The site on this target, a bacterial four-helix bundle protein, mixes aromatic and aliphatic side chains with charged ones and with the polar backbone of its loops. A binder has to cover the nonpolar surface without stranding the polar groups that it shields from water.

Target sequence: MHVNKLEDLIVWQEAKKLLIDVYSLTKKFPADEKYNLVKHIKECARNIPGNIAEGFGRFHYQDSARFYRIARGSLNELKSDIYCSLDLSYIDKADFENISKQVEYVGKLLNGTVRSLNKFNTNH

Starting binder, a 79-residue minibinder: MSKEERLFELVLEAIEKLKEQGREELAKKLVKDEEEAKEMAKAILSGKGFRAAIDFLVSLQAAGLDDIYDKIEKVLDEQ

Here is the predicted structure of the unmutated complex.
């Protein structure tokens, strides 16, 4: 069992990959969105691994789960912004599908983390 | 069989399934050998070292091994 460091945590690794791809994607957005939609998307994308890191640092299941739920909330906000970006024609369908696949995968990992922490809280 | 022994068998089954999926590098990262499988079963049962146990359980769910995850939950829920 060798998860002693944040960088070893699979959900954090995948959240960081999503962050990088989202930042790259926003380079396609119109300049007048720089301090609006682009700013919000980047903040959501940063908050996901940031809250995972916070949860990783907690010693109590409830504290950890709280931060993983916050990360899940930020992921849902990012998901909403990505749908809006498609509808506004800022990104094409291929980009949307590519990012959405990552969003779904990170969501699966976060849900599994919360589920497992809740099980441990009930049994420990 | 004790809960710990049953969890140990489920951990071993999970590792074998990951290897069958071609995920031997992931399997070794999570549980290197039989001794680590025993330690993982203890961690799942006791909650001590929960970060490694959570990473293992999440990896099962991400690999589509939900059946094994559900069996682990059932063992933990028993009186």
């Amino acid at each position: 069992m060798h998860v002693n460091k944040l960088e070893d945590l699979i959900v954090w690794q995948e959240a960081k990959k999503l962050l990088i791809d989202v930042y790259s994607l926003t380079k396609k957005f119109p300049a007048d969105e720089k301090y609006n939609l682009v700013k919000h998307i980047k903040e959501c994308a940063r908050n996901i691994p940031g809250n995972i890191a916070e949860g990783f640092g907690r010693f109590h299941y409830q504290d950890s789960a709280r931060f993983y739920r916050i990360a899940r909330g930020s992921l849902n906000e990012l998901k909403s912004d990505i749908y809006c970006s498609l509808d506004l024609s800022y990104i094409d369908k291929a980009d949307f599908e590519n990012i959405s696949k990552q969003v779904e995968y990170v969501g699966k990992l976060l849900n599994g983390t919360v589920r497992s922490l809740n099980k441990f809280n009930t049994n420990h | 069989m004790s809960k710990e022994e049953r969890l140990f068998e489920l951990v071993l089954e999970a590792i074998e399934k990951l290897k069958e999926q071609g995920r031997e590098e992931l399997a070794k990262k999570l549980v290197k050998d039989e001794e680590e499988a025993k330690e993982m079963a203890k961690a799942i049962l006791s909650g001590k070292g929960f970060r490694a146990a959570i990473d293992f359980l999440v990896s099962l769910q991400a690999a589509g091994l939900d059946d094994i995850y559900d069996k682990i939950e059932k063992v933990l829920d028993e009186q």

Each effect described here comes from scoring a predicted structure, so neither structures nor outcomes are measured.

At the start, binder helix 4 lies against target L109, T113, L117 and F120, while helix 5 faces target R115 and K119. Each variant is made from the baseline, the best design up to that point, and compared with it. All mutations are in the binder.

## Variant 1: Q61->L

Binder Q61, in helix 4, forms a hydrogen bond with target S116. With Q61->L, computed binding goes up sharply, and this variant becomes the baseline. The leucine packs against target K108 and makes a backbone hydrogen bond to it. Elsewhere, binder K29 engages target D8 and binder V58 reaches target I10, while three backbone hydrogen bonds to target H124 disappear. Leucine probably suits the nonpolar stem of the lysine, though the wider rearrangement may also contribute.

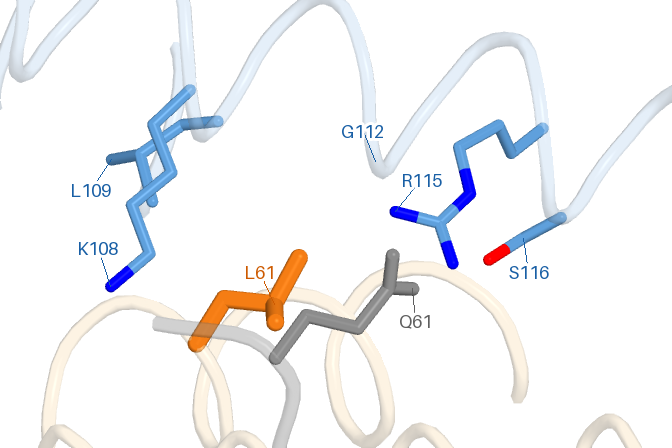
Q61->L near target K108, G112 and S116, with the old side chain in gray, the new one in orange and target residues in blue. In every panel, a dashed line is a polar contact in that particular model; a bond that most other predictions lack is treated as absent in the text.

## Variant 2: L30->Y

L30->Y alters a helix 2 residue that has no consistent contact with the target. Predicted affinity rises, and the mutation is carried forward. The tyrosine packs on target V3, as does binder A52. The larger ring plausibly helps to enclose the target's N-terminal segment.

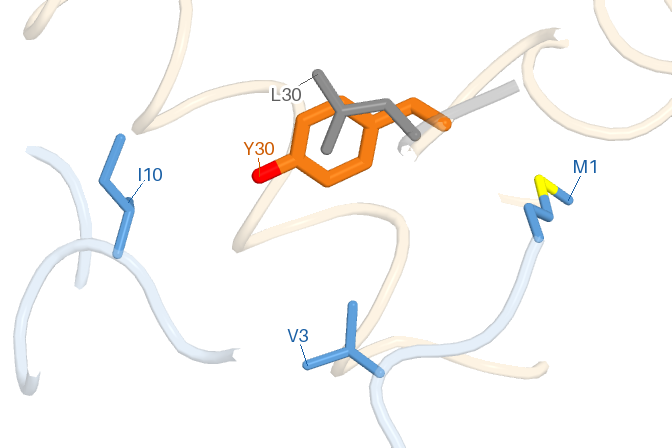
L30->Y with target M1, V3 and I10.

## Variant 3: S59->V

Binder S59, in helix 4, only grazes target I10. The S59->V variant comes out behind in the prediction and is dropped. Valine does pack on I10, and binder K29 gains contacts, but binder A52 leaves target V3 and binder D55 loses its hydrogen bond to the I10 backbone. A branched side chain may displace its neighbors here.

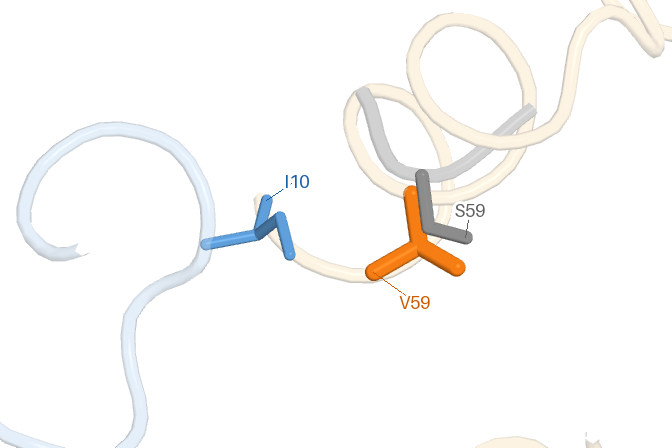
S59->V beside target I10.

## Variant 4: F50->W

F50->W enlarges a helix 4 ring that rests on target Y61, L117 and F120. Computed binding is essentially unchanged, so the baseline stands. Tryptophan touches the same three residues, which suggests that there is room for the extra bulk but little to gain from it.

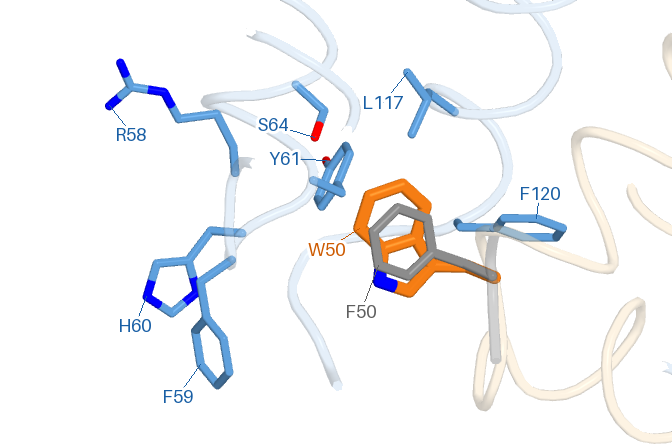
F50->W among target residues including Y61, L117 and F120.

## Variant 5: L45->I

Binder L45, in helix 3, has no lasting contact with the target in this baseline. L45->I is level with the baseline by the score and is not kept. Isoleucine makes no steady contact either, so the change in branching probably matters little to the interface.

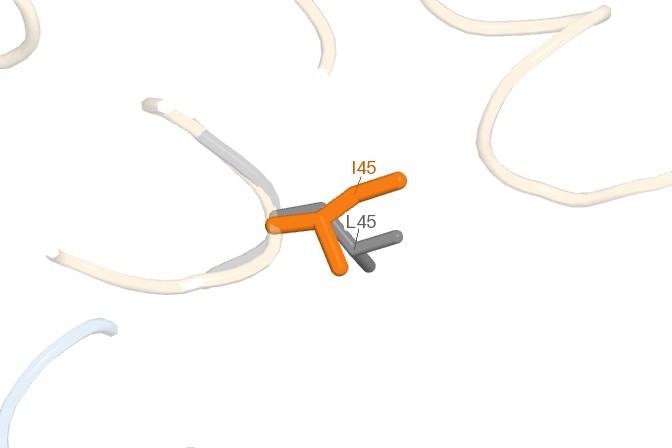
L45->I, with no target residue near enough to be drawn.

## Variant 6: L45->I and S59->V

This variant combines L45->I, at a residue without a steady partner, with S59->V, at the serine that brushes target I10. Predicted affinity falls, and the pair is discarded. Binder I45 makes a backbone hydrogen bond to target H124 and binder V59 packs on I10, but binder A52 again loses target V3. Given the two single variants, the valine is the likely cause.

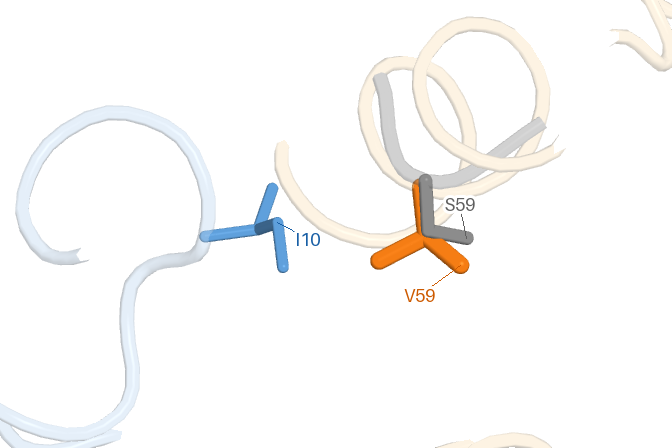
S59->V, one of the two mutations, next to target I10.

## Variant 7: E73->D

Binder E73, in helix 5, forms salt bridges with target R115 and K119 and also packs on K119. Shortening it with E73->D leaves predicted affinity about where it was, and glutamate stays. Aspartate gives up the packing but keeps both bridges, so charge appears to matter more than length.

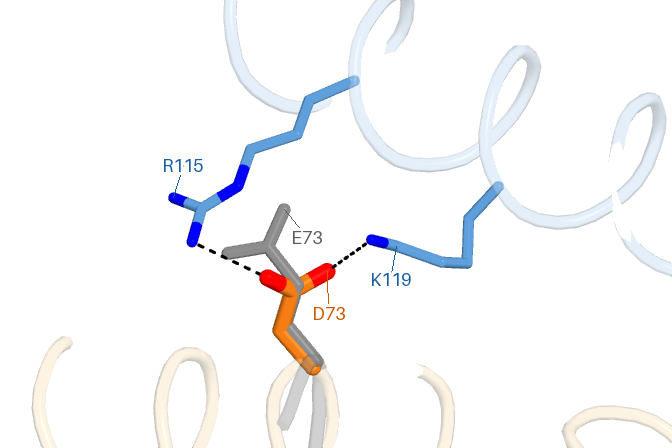
E73->D with target R115 and K119.

## Variant 8: S59->I

S59->I places a larger nonpolar side chain where the serine lightly touches target I10. Computed binding goes down steeply, and the mutation is rejected. Isoleucine packs on I10, but binder K29 loses target D8 and binder A52 loses target V3. Together with the milder loss for valine, this suggests that the penalty grows with the size of the branched residue.

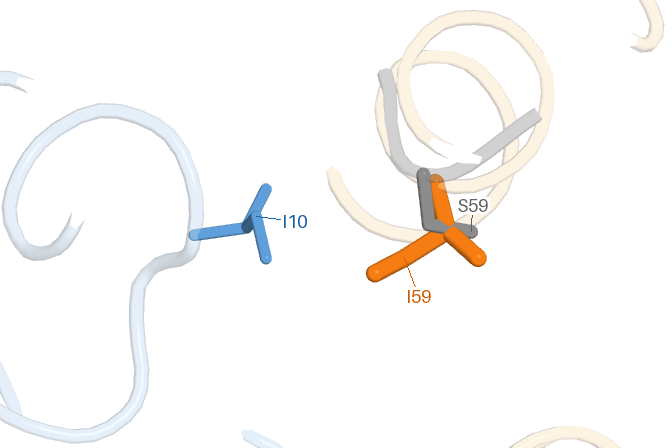
S59->I beside target I10.

## Variant 9: K29->M and L76->I

Binder K29, in helix 2, packs on target D8 and hydrogen bonds to its backbone, while binder L76, in helix 5, skims target K119, F120 and N123. The variant carrying K29->M and L76->I is far inferior by the score and is set aside. Methionine still packs on D8 but cannot donate the side-chain hydrogen bond, isoleucine remains peripheral, and binder A52 loses target V3. Removing the amine is a plausible cause, but neither mutation is tested alone.

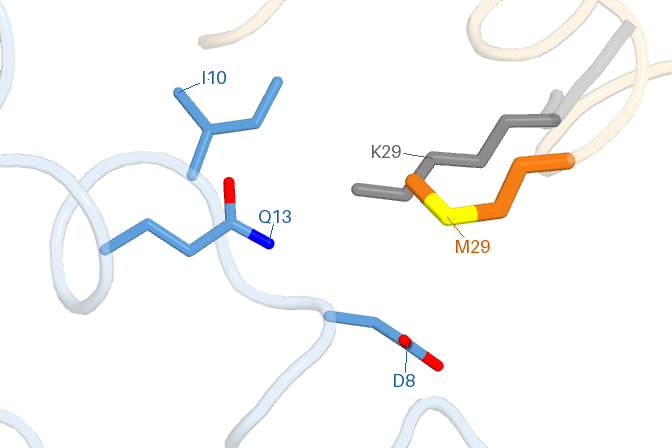
K29->M with target D8, I10 and Q13.

## Variant 10: L57->I and E73->D

L57->I changes a helix 4 residue in slight contact with target S116 and F120, and E73->D shortens the acid bridging target R115 and K119. The pair comes out behind in the prediction and is not adopted. Binder I57 stays marginal, and D73 now bridges only K119. Binder Y69 trades target R115 and S116 for packing on G112, and binder L61 loses its hydrogen bond to target K108. Since E73->D alone is neutral, the cost probably lies with the isoleucine or the combination.

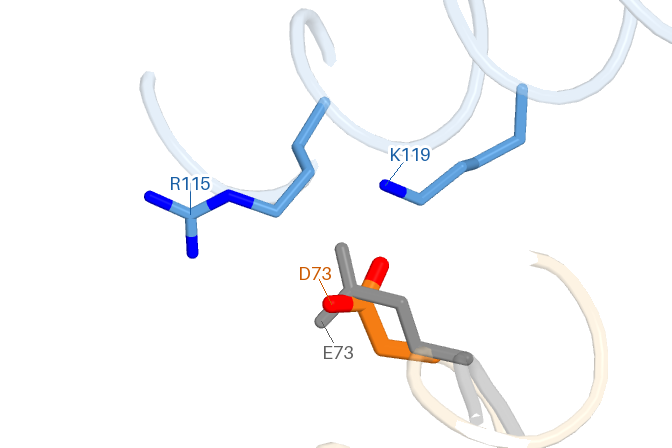
E73->D, one mutation of the pair, with target R115 and K119.

## Variant 11: E73->R

E73->R reverses the charge of the residue paired with target R115 and K119. Predicted affinity falls a long way, and the baseline is retained. The arginine packs on R115 and hydrogen bonds to its backbone, but both bridges are gone and two positive charges now sit close together. Binder Y69 and D70 also lose contacts with R115. Repulsion is the likely reason, consistent with the tolerance for aspartate.

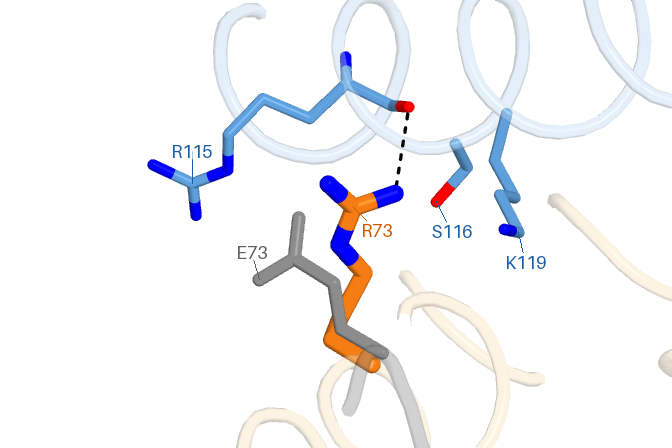
E73->R near target R115, S116 and K119.

## Variant 12: I44->V and D66->Y

Binder I44, in helix 3, scarcely reaches target F120, and binder D66, in helix 5, forms a salt bridge with target K108. With I44->V and D66->Y, computed binding goes down, so neither is kept. Valine is equally peripheral. Tyrosine packs on K108 in place of the bridge, and binder L61 loses both of its contacts with that lysine. The disruption around K108 may explain the result, although this pair cannot separate the two mutations.

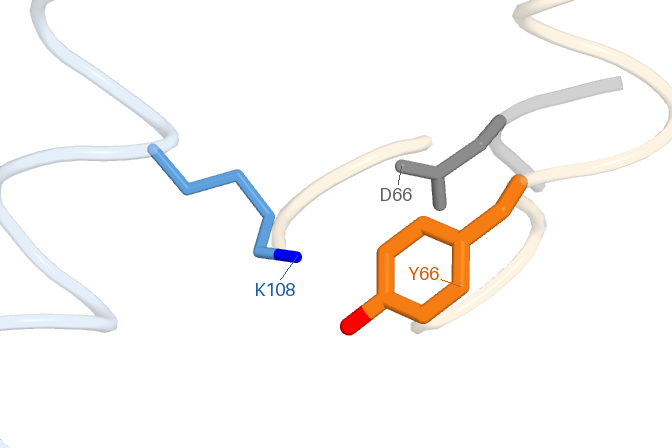
D66->Y beside target K108.

## Variant 13: M40->L

Binder M40, in helix 3, packs on target M1. The prediction makes M40->L roughly a tie with the baseline, which is unchanged. Leucine only brushes M1, suggesting that close packing between these two residues contributes little.

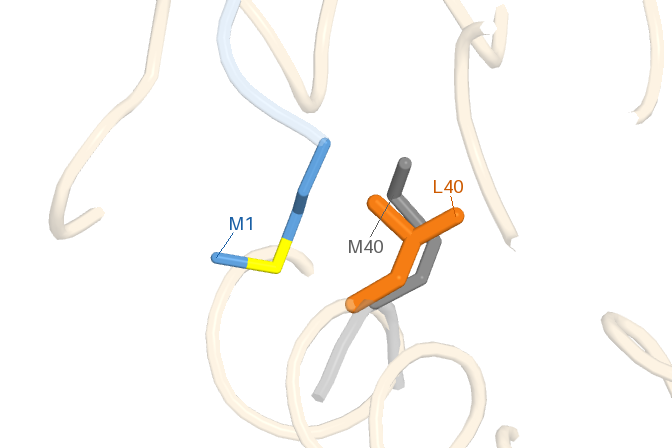
M40->L with target M1.

## Variant 14: D66->W

D66->W replaces the salt bridge partner of target K108 with a large aromatic residue. This variant finishes far behind in the prediction and is dropped. Like tyrosine, tryptophan packs on K108 while binder L61 loses its hold there. Both variants suggest that a ring is a poor substitute for the acid, whether through lost charge pairing or by crowding out the leucine.

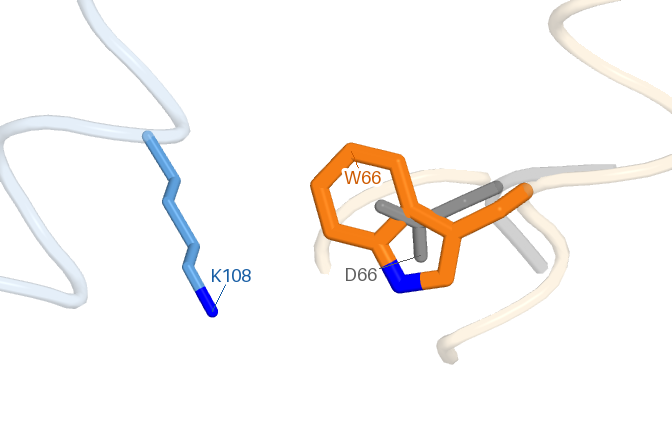
D66->W beside target K108.

## Variant 15: D55->L and D70->N

Binder D55, in helix 4, packs on target V3, L9 and I10 and hydrogen bonds to the I10 backbone, while binder D70, in helix 5, bridges to target R115. D55->L with D70->N is inferior by the score and is discarded. Leucine packs on target V3, D8, L9 and F56 but loses the hydrogen bond, and asparagine holds R115 by a hydrogen bond alone. Either polar loss could outweigh the new packing.

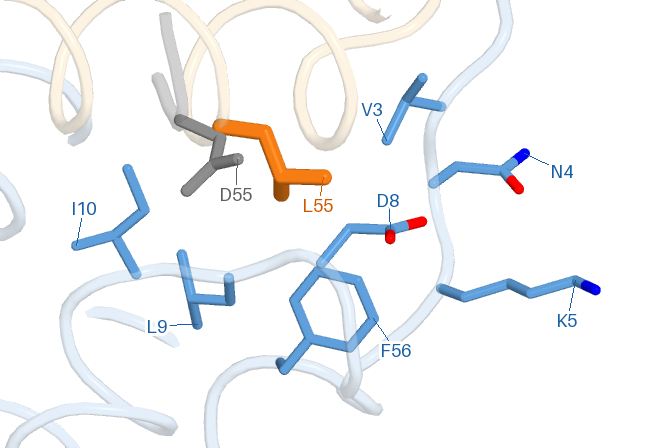
D55->L among target residues including V3, D8, L9, I10 and F56.

## Variant 16: G49->D and R51->D

Binder G49, in the loop before helix 4, has no regular target contact. Binder R51 packs on target F56 and hydrogen bonds to the backbone of target F56 and R58. With G49->D and R51->D, predicted affinity rises, and both enter the baseline. Binder D49 has no steady partner, while D51 packs on F56 and hydrogen bonds to the backbone of target G57.

The contacts alone do not explain the gain. Negative charge may suit a target loop that carries R58, and aspartate often stabilizes the start of a helix, but the credit cannot be divided between the mutations.

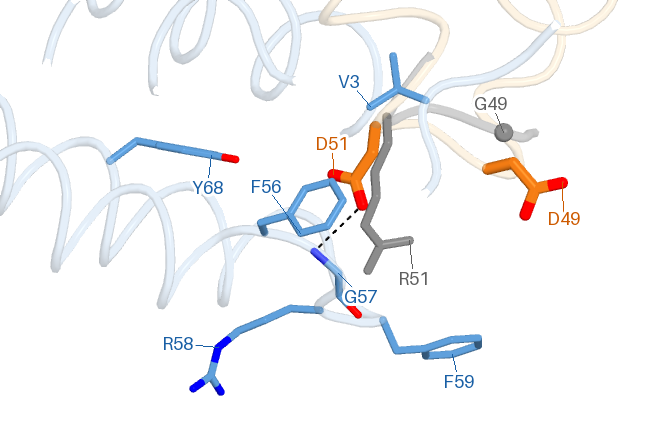
R51->D and G49->D with nearby target residues including F56, G57 and R58.

## Variant 17: F50->K

In the new baseline, binder F50 packs on target F59, H60, Y61, S64, L117 and F120. F50->K makes no appreciable difference to computed binding, and phenylalanine stays. Lysine keeps the packing on Y61 and F120 and hydrogen bonds to S64 and the target R58 backbone. These bonds may offset the lost packing, so the position seems to accept a long polar side chain as well as either ring.

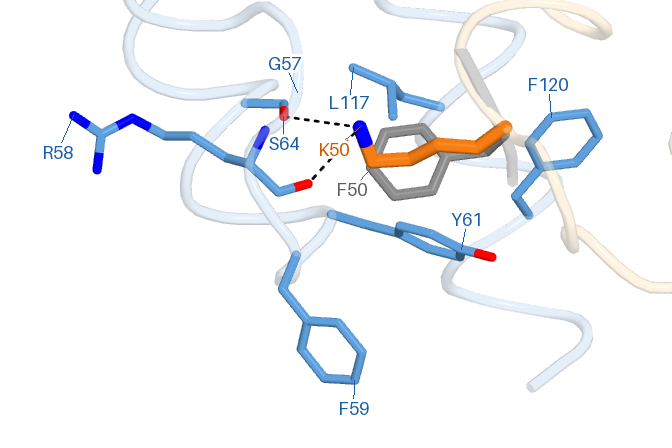
F50->K among target residues including R58, Y61, S64 and F120.

## Variant 18: E39->D

E39->D shortens a helix 3 residue that makes no persistent contact with the target. Predicted affinity holds steady, and the mutation is not retained. Aspartate also lacks a partner, as expected for a conservative change outside the interface.

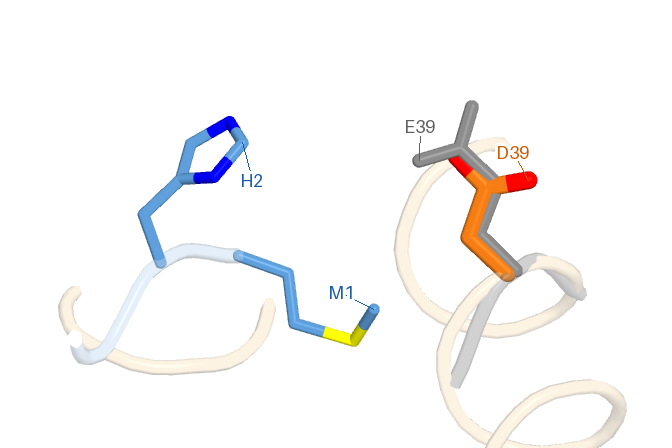
E39->D with target M1 and H2.

## The resulting design

The best design is variant 16, which carries L30->Y, G49->D, R51->D and Q61->L. It is far superior to the starting binder by the score, and its interface is predicted with confidence. Binder Y30 is not among the steady contacts in this final model, so its benefit may be partly indirect.

Final sequence: MSKEERLFELVLEAIEKLKEQGREELAKKYVKDEEEAKEMAKAILSGKDFDAAIDFLVSLLAAGLDDIYDKIEKVLDEQ

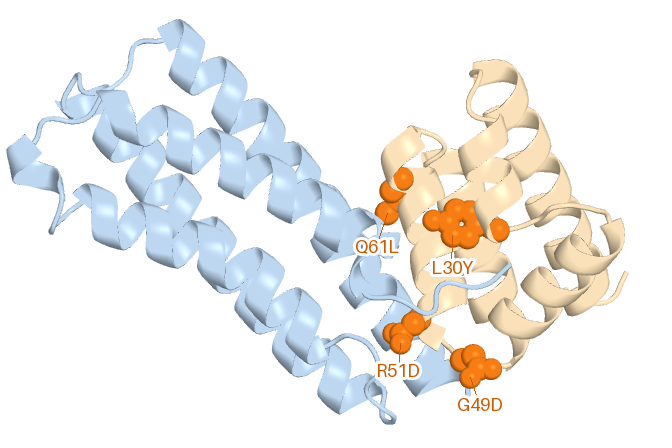
The final complex, with the target in pale blue, the binder in pale orange and side chains that differ from the start as orange spheres.

## What the target asks of a binder

The predictions favor a largely nonpolar face on binder helix 4. Binder F50, A53, I54 and V58 cover target Y61, L109, T113, L117 and F120, although only position 50 is varied, and it also accepts tryptophan or lysine. The largest predicted gain comes from leucine at binder position 61, against target K108.

Beside this face, the predictions favor acids opposite the target's basic residues. Binder D66 pairs with target K108, and binder D70, E73 and D77 pair with target R115 and K119. Either acid serves at binder position 73. Aspartates at binder positions 49 and 51 are favored as a pair.

Near the target's N-terminus, the favored arrangement has tyrosine at binder position 30, a small serine at 59 and A52 against target V3. Binder K29 and D55 hydrogen bond to the target backbone and are best retained, though each is replaced only alongside another mutation.

The changes to avoid are positive charge at binder position 73, large rings at 66 and branched nonpolar residues at 59. In these models, added packing does not pay when it comes at the cost of a salt bridge or of neighboring contacts.